Q: The target is a polymerase beta nucleotidyltransferase domain-containing protein from Thermoanaerobacterium: MSIVVHFIICSIKFIGEKYNDIDKMVIYGSRSRGDNRKTSDIDIAVYCKDGSHKGAIYCDLDDINTLLKLDIVFIDDNTDKKLLDNINRDGVII

The starting nanobody is: QVQLQESGGGLVQPGGSLRLSCAASGFTFSDNDMYWVRQAPEKGLEWVSTILAKRGTAYYKESVKGRFTVSRDNAKNTLYLQMNSLKPEDAAQYYCATAFRDYDRGIVDYRGQGTQVTVSS

Backbone model:
Amino acid sequence: MSIVVHFIICSIKFIGEKYNDIDKMVIYGSRSRGDNRKTSDIDIAVYCKDGSHKGAIYCDLDDINTLLKLDIVFIDDNTDKKLLDNINRDGVII
Amino acid sequence: QVQLQESGGGLVQPGGSLRLSCAASGFTFSDNDMYWVRQAPEKGLEWVSTILAKRGTAYYKESVKGRFTVSRDNAKNTLYLQMNSLKPEDAAQYYCATAFRDYDRGIVDYRGQGTQVTVSS
Repeated sequence: MSIVVHFIICSIKFIGEKYNDIDKMVIYGSRSRGDNRKTSDIDIAVYCKDGSHKGAIYCDLDDINTLLKLDIVFIDDNTDKKLLDNINRDGVII
Repeated sequence: QVQLQESGGGLVQPGGSLRLSCAASGFTFSDNDMYWVRQAPEKGLEWVSTILAKRGTAYYKESVKGRFTVSRDNAKNTLYLQMNSLKPEDAAQYYCATAFRDYDRGIVDYRGQGTQVTVSS
């Protein structure tokens, strides 16, 4: 695992612990399956209890990315079912 | 050509301090995140600290938080690691590292030759 990927995962875990509003964070897509290319984006699903801190959470997550893009989605009742199925199939809670 | 040269390692007693330096050349230092990693004998590489190019934000492995401080001097193309309250488990070869996005190869990591930190009991 690249130094960059290791650092990014550790930083995401720290952000998940920082906000009480965060219920869980899930890495999904090719990186959770281990079949990703080294330049693949990191897909992150954020589950919030009430969503009161989404802006701050987004800004913190966006700040840690310089080489790999973080594709951030906040999960709610309007989230596309196909996306939810992908997350439930492939996701790894962090 | 990317060049990273670590220095400042040595022998120290538990509780002692060392300051590591990494001289960088061959790339735009101020545009690149920089990393400290370490390797104890017969162990894998372990991430220790990161300092981002953007705003100089610093991140640390949990076991070194409060004891280690990473910093950079963009004018001198130099990365530093101040290590205080050193413990036997900190003994390792310490490397500075950086990474680049390469169109054909993906993310390519570079590291120097390292500098040895030994903590005597």

Where do they meet?

A: On target helices around Ile3 to Ile15 and Asp60 to Ile64, with loops at Thr39 and Asn65 to Leu68. Numbering is sequential along each chain, not an antibody scheme. All structures and outcomes here are computed, not measured.

Q: What happens to binding with the nanobody replacement tyrosine 35 to arginine?

A: It is predicted to deteriorate. In CDR1, Tyr35 rests against target Ile3, Val4 and Phe7. The mutant has no reliable pose, but a charge probably suits that greasy patch poorly.

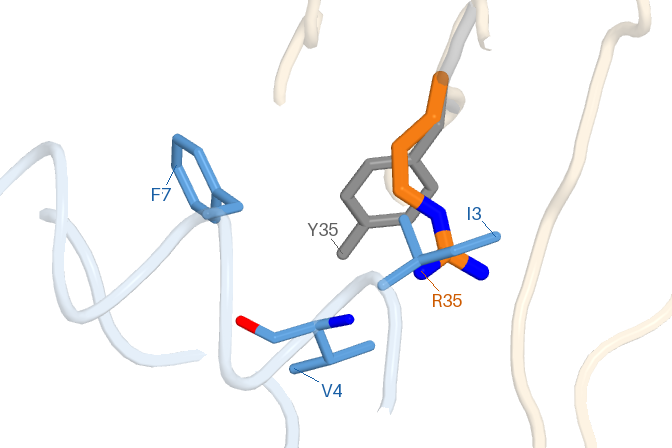
Tyrosine 35 (gray) to arginine (orange) is overlaid on the earlier pose, beside target Ile3, Val4 and Phe7 (blue). Dashes in these pictures mark polar contacts in a single prediction; the text follows the consensus of the predictions, so the two can differ.

Q: Would phenylalanine 100 to leucine loosen the grip?

A: No, the predicted grip tightens. Either CDR3 side chain only grazes target Leu67, so the benefit may be indirect: binder Thr50 gains a hydrogen bond to target Ser11, and framework packing shifts. This mutant becomes the parent, the design that new replacements build on.

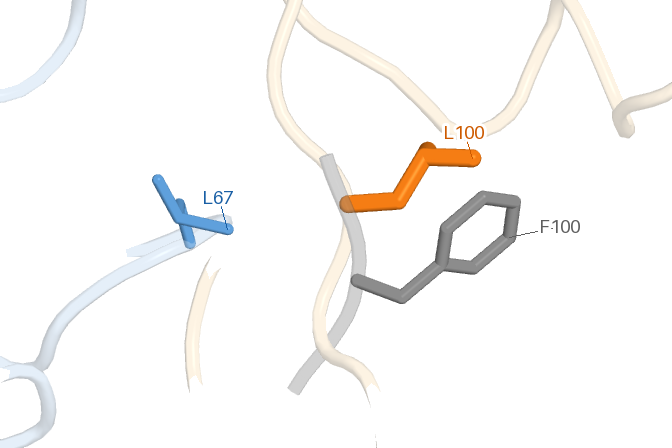
Phenylalanine 100 to leucine is shown beside target Leu67.

Q: What affinity change is expected for aspartate 33 to tyrosine with alanine 99 to tyrosine?

A: A large decrease is expected. In the parent, CDR1's Asp33 hydrogen-bonds to target Thr66, and CDR3's Ala99 meets target Val4. The rings may not fit, though without a trustworthy pose neither can be singled out.

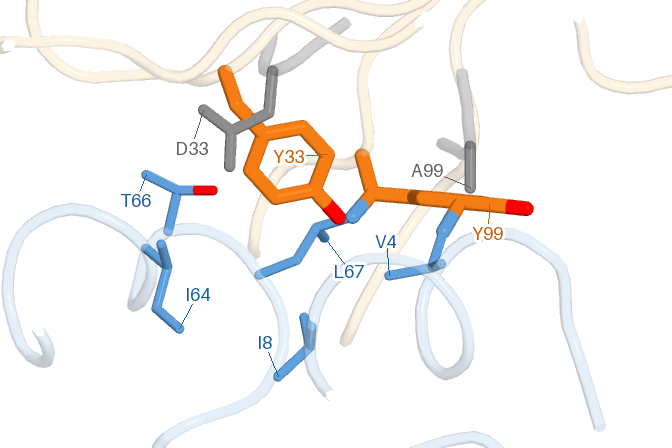
Aspartate 33 and alanine 99, each to tyrosine, appear near target Val4 and Thr66.

Q: How does aspartate 109 to tyrosine stack up against the parent?

A: Behind it in predicted binding. This CDR3 position picks up packing with target Ile3 and Phe7 but surrenders hydrogen bonds to target Ser2 and the Ile3 backbone. Aspartate probably suits the exposed backbone amides where that helix begins.

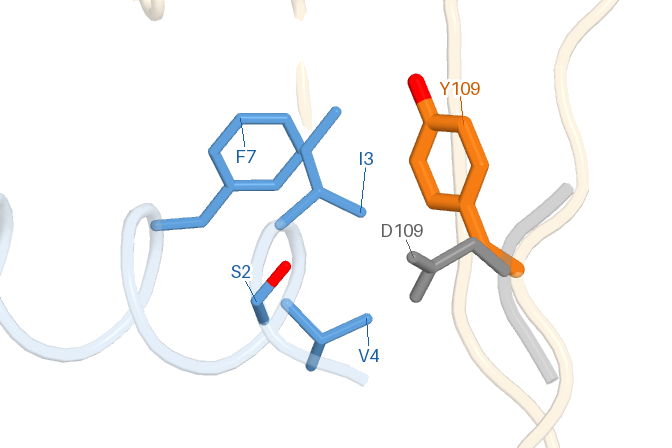
Aspartate 109 to tyrosine faces target Ser2, Ile3, Val4 and Phe7.

Q: What does alanine 99 to valine do to binding?

A: Predicted binding deteriorates sharply, and no dependable pose emerges. Valine adds just two methyl groups, suggesting very little room against target Val4.

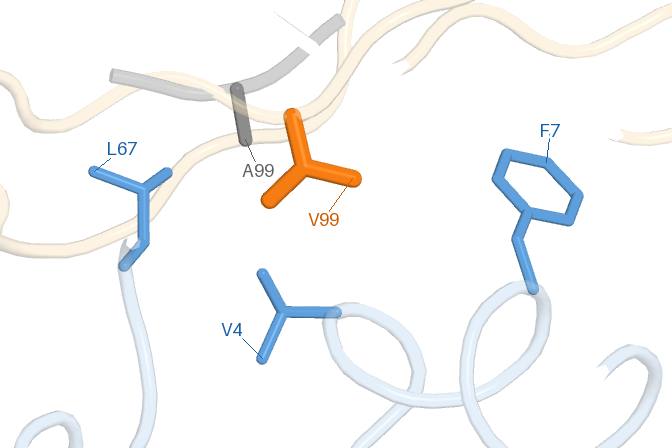
Alanine 99 to valine is drawn with target Val4, Phe7 and Leu67.

Q: Would leucine 100 to valine with glycine 106 to valine lose grip?

A: Yes, the modelled grip loosens. Val100 still only brushes target Leu67. CDR3's Val106 reaches target Thr39, but binder Ile107 loses that contact, and binder Asp33 trades its hydrogen bond with target Thr66 for one with Asn65. The added bulk may simply displace useful contacts.

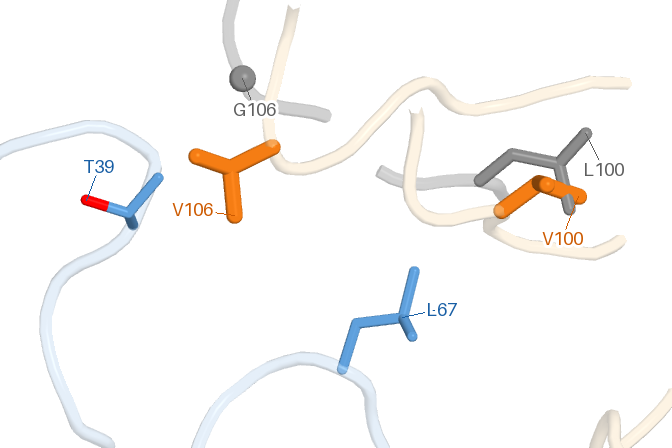
Leucine 100 and glycine 106, each to valine, lie near target Thr39 and Leu67.

Q: How should affinity change with lysine 54 to arginine?

A: A decrease is predicted. In CDR2, arginine keeps lysine's packing against target Asp63 and adds salt bridges to Asp62 and Asp63. However, binder Tyr59 loses contact with target Ser11 and Ile64, which may outweigh the charge pairing.

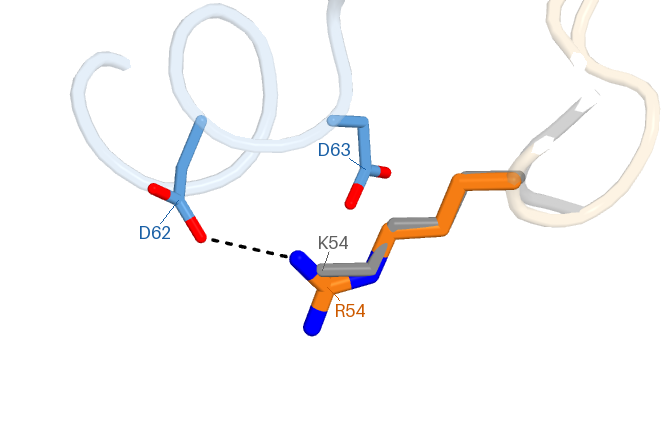
Lysine 54 to arginine is shown with target Asp62 and Asp63.

Q: How does leucine 100 to methionine with arginine 101 to serine compare?

A: It is predicted to trail the parent. Position 100 stays peripheral, while serine loses Arg101's packing against target Thr39 and its hydrogen bond to the target Leu67 backbone. Lost reach is a plausible cause, though not isolated.

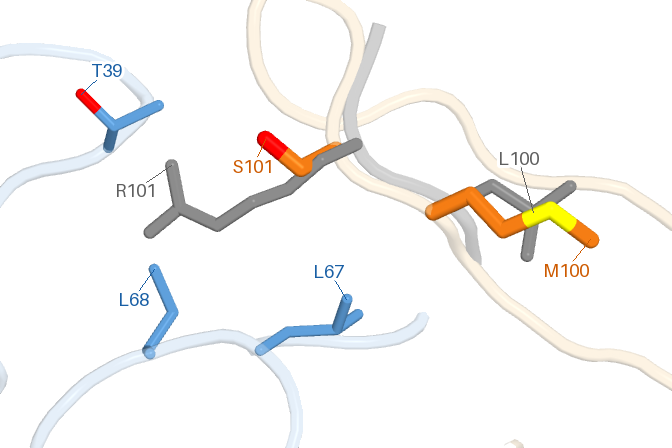
Leucine 100 to methionine and arginine 101 to serine appear by target Thr39, Leu67 and Leu68.

Q: What happens when aspartate 33 to tyrosine accompanies lysine 54 to arginine?

A: Computed binding deteriorates greatly, with no credible pose. Arg54 alone costs less, so Tyr33 probably adds harm, perhaps by removing aspartate's hydrogen bond to target Thr66.

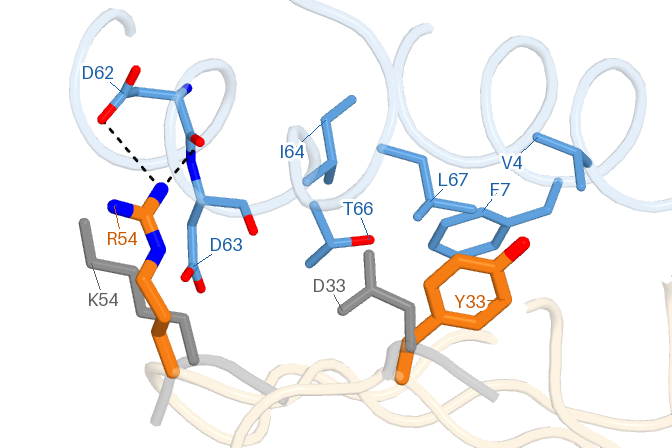
Aspartate 33 to tyrosine and lysine 54 to arginine appear with target Asp62, Asp63 and Thr66.

Q: Would tyrosine 35 to glutamine with threonine 50 to serine weaken the hold?

A: Yes, the predicted hold is much weaker, and the pose is uncertain. Glutamine removes the ring covering target Val4 and Phe7. In CDR2, serine could keep threonine's hydrogen bond to target Ser11, so the ring is the likelier loss.

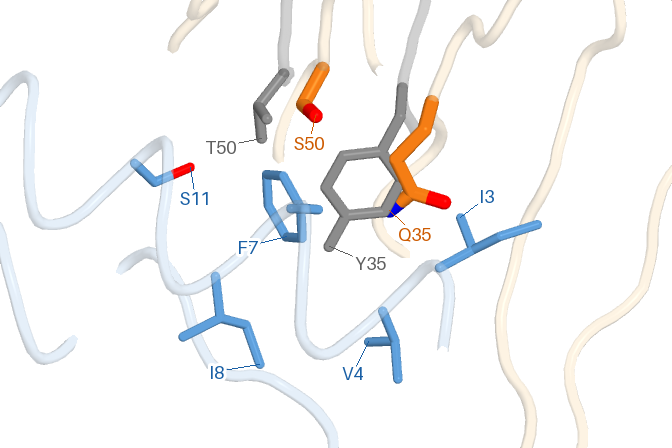
Tyrosine 35 to glutamine and threonine 50 to serine are drawn with target Val4, Phe7 and Ser11.

Q: What affinity change is expected for leucine 52 to glycine with tyrosine 59 to serine?

A: A predicted increase, making this the parent. Both CDR2 positions give up packing against target Ile64, but Ser59 hydrogen-bonds to target Ser11, and binder Asp33 and Lys54 gain contacts with target Thr66. Less bulk may let the loops settle differently.

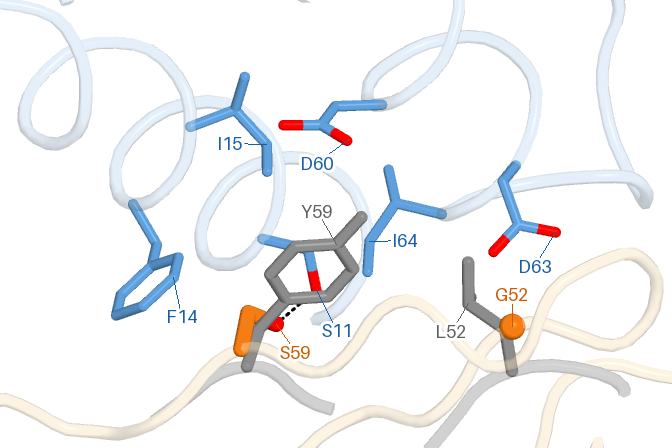
Leucine 52 to glycine and tyrosine 59 to serine lie near target Ser11, Phe14, Asp63 and Ile64.

Q: Where does glycine 56 to isoleucine with alanine 99 to aspartate stand?

A: Far behind the parent in predicted binding, without a reliable pose. CDR2's Gly56 bonds through its backbone to target Asp63, while binder Ala99 touches target Val4 and Leu67. A strained loop or a buried charge could be responsible.

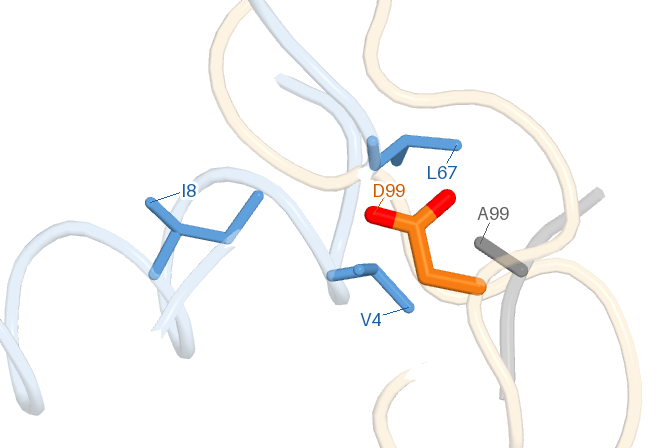
Alanine 99 to aspartate is overlaid on the parent's pose, near target Val4, Ile8 and Leu67.

Q: What happens to binding with isoleucine 107 to leucine?

A: It is predicted to stay about level, so the parent is kept. Both hydrophobic side chains reach from CDR3 to target Thr39 and Leu67; leucine exchanges contact with target Leu68 for Lys38.

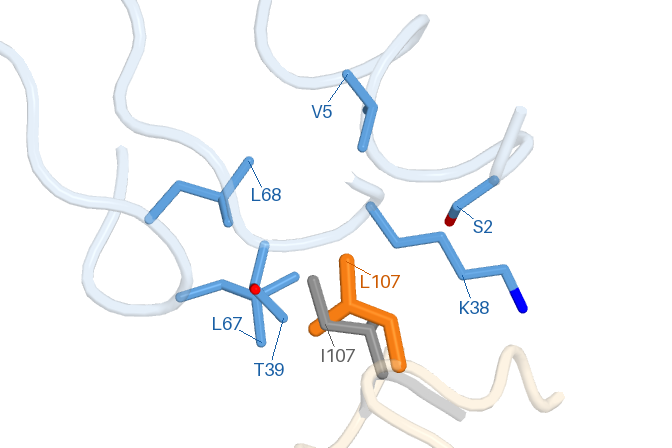
Isoleucine 107 to leucine is shown among target Lys38, Thr39, Leu67 and Leu68.

Q: Would aspartate 109 to valine lose grip?

A: Yes, the computed grip loosens greatly. Valine still touches target Ile3 and Val4 but, like tyrosine, loses the hydrogen bond to target Ser2. Packing alone seems insufficient here.

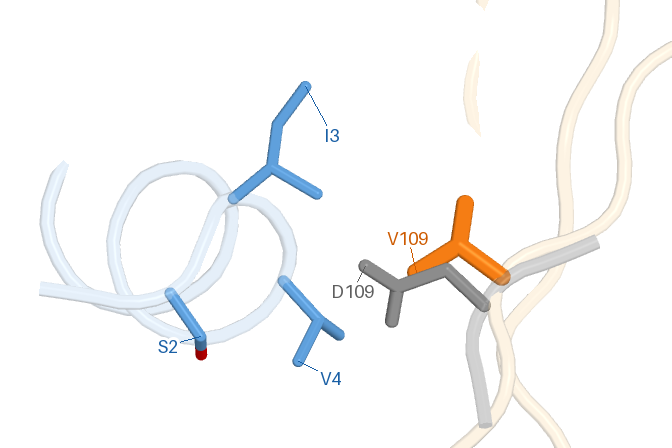
Aspartate 109 to valine faces target Ser2, Ile3 and Val4.

Q: How should affinity respond to lysine 54 to arginine with threonine 57 to proline?

A: A large decrease is predicted, with no convincing pose. CDR2's Thr57 hydrogen-bonds to target Asp63 through both backbone and side chain. Proline has neither an amide hydrogen nor a hydroxyl, which probably compounds any cost of Arg54.

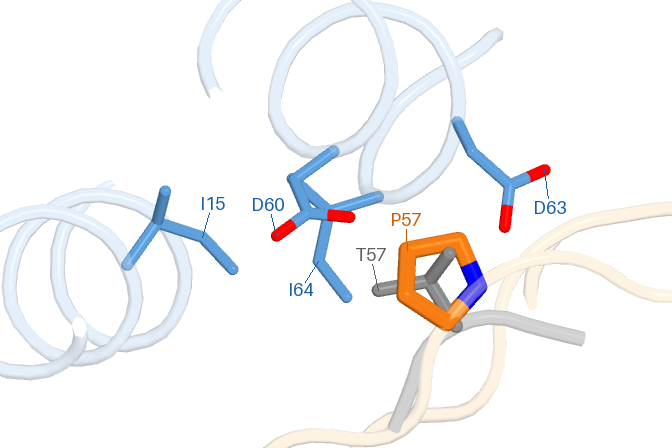
Threonine 57 to proline is overlaid on the parent's pose, beside target Asp60, Asp63 and Ile64.

Q: How does combining arginine 55 to isoleucine, serine 59 to tyrosine and isoleucine 107 to leucine compare?

A: It comes out ahead in predicted binding and becomes the parent. Tyr59 gives up the hydrogen bond to target Ser11 but reaches target Ile15, Ile64 and the Asp60 backbone. CDR2's Ile55 keeps the backbone bond to target Asp63, and Leu107 keeps isoleucine's partners. No single replacement can take the credit.

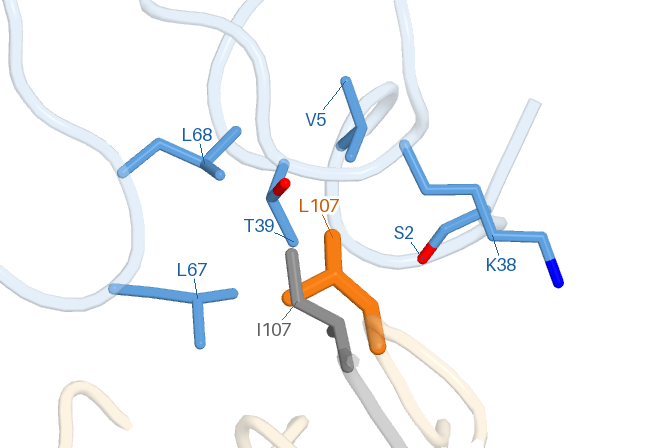
Isoleucine 107 to leucine appears with target Thr39, Leu67 and Leu68.

Q: What happens with threonine 57 to serine, tyrosine 59 to alanine and leucine 100 to isoleucine?

A: Predicted binding deteriorates steeply. Ser57 still bonds to target Asp63 and adds Asp60, while Ile100 remains marginal. Ala59 keeps tyrosine's packing partners but loses its bond to the target Asp60 backbone. Alanine probably buries less surface, though the contacts hardly explain so large a drop.

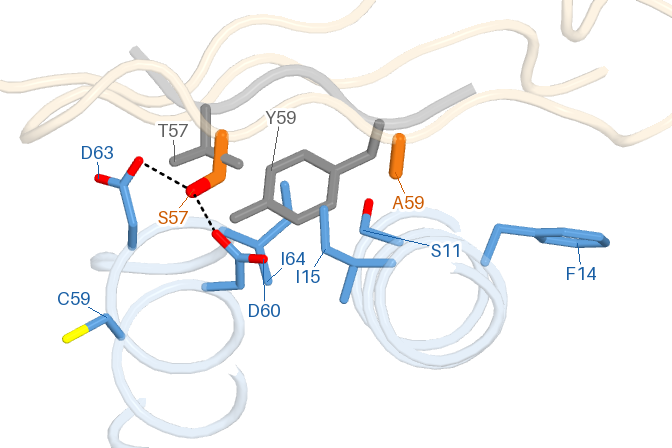
Threonine 57 to serine and tyrosine 59 to alanine lie near target Phe14, Asp60 and Asp63.

Q: Would aspartate 33 to leucine with threonine 98 to isoleucine loosen the grip?

A: Yes, the predicted grip is far looser, and the pose is unresolved. Leucine cannot reproduce aspartate's hydrogen bond to target Thr66. CDR3's Thr98 only skims target Val4, although replacing it could alter the loop's shape.

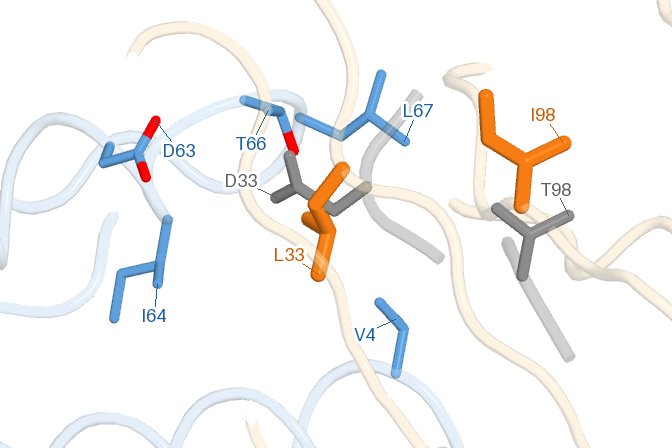
Aspartate 33 to leucine and threonine 98 to isoleucine appear with target Val4, Ile64 and Thr66.

Q: Which design is best overall?

A: The one carrying leucine 52 to glycine, arginine 55 to isoleucine, phenylalanine 100 to leucine and isoleucine 107 to leucine: QVQLQESGGGLVQPGGSLRLSCAASGFTFSDNDMYWVRQAPEKGLEWVSTIGAKIGTAYYKESVKGRFTVSRDNAKNTLYLQMNSLKPEDAAQYYCATALRDYDRGLVDYRGQGTQVTVSS

Its predicted binding is far better than the starting nanobody's, with moderate confidence in the modelled interface.

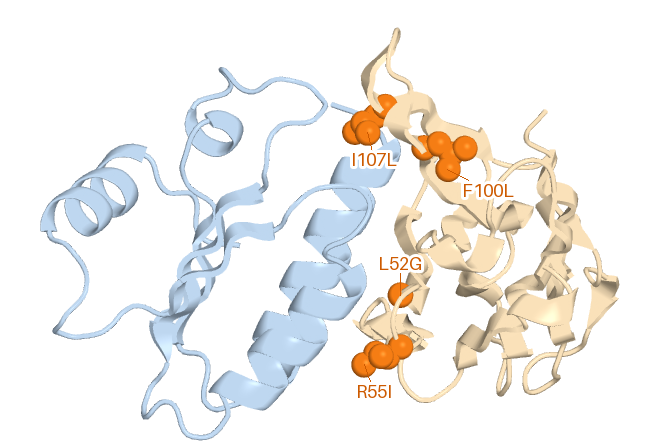
The whole complex shows the target in pale blue and the binder in pale orange, with side chains that differ from the start as orange spheres.

Q: What does this target want from a binder?

A: Against target Val4 and Phe7, the predictions favor an aromatic Tyr35 beside a small Ala99, with Asp109 hydrogen-bonding where the helix begins. Further along, binder Thr50 bonds to target Ser11, and binder Tyr59 covers target Phe14 and Ile15, although serine at 59 also appears in an improved mutant.

Around target Asp63, they favor backbone hydrogen bonds from binder residues 54 to 57, with lysine over arginine at 54. The target's loops are met by the binder's polar Asp33, long Arg101 and leucine or isoleucine at 107, with leucine preferred to phenylalanine at 100. Several of these preferences rest on combined replacements.

The predictions argue against arginine at 35, extra bulk at 99 and hydrophobic substitutes for Asp109, and less directly against proline at 57 or large hydrophobic side chains at 33.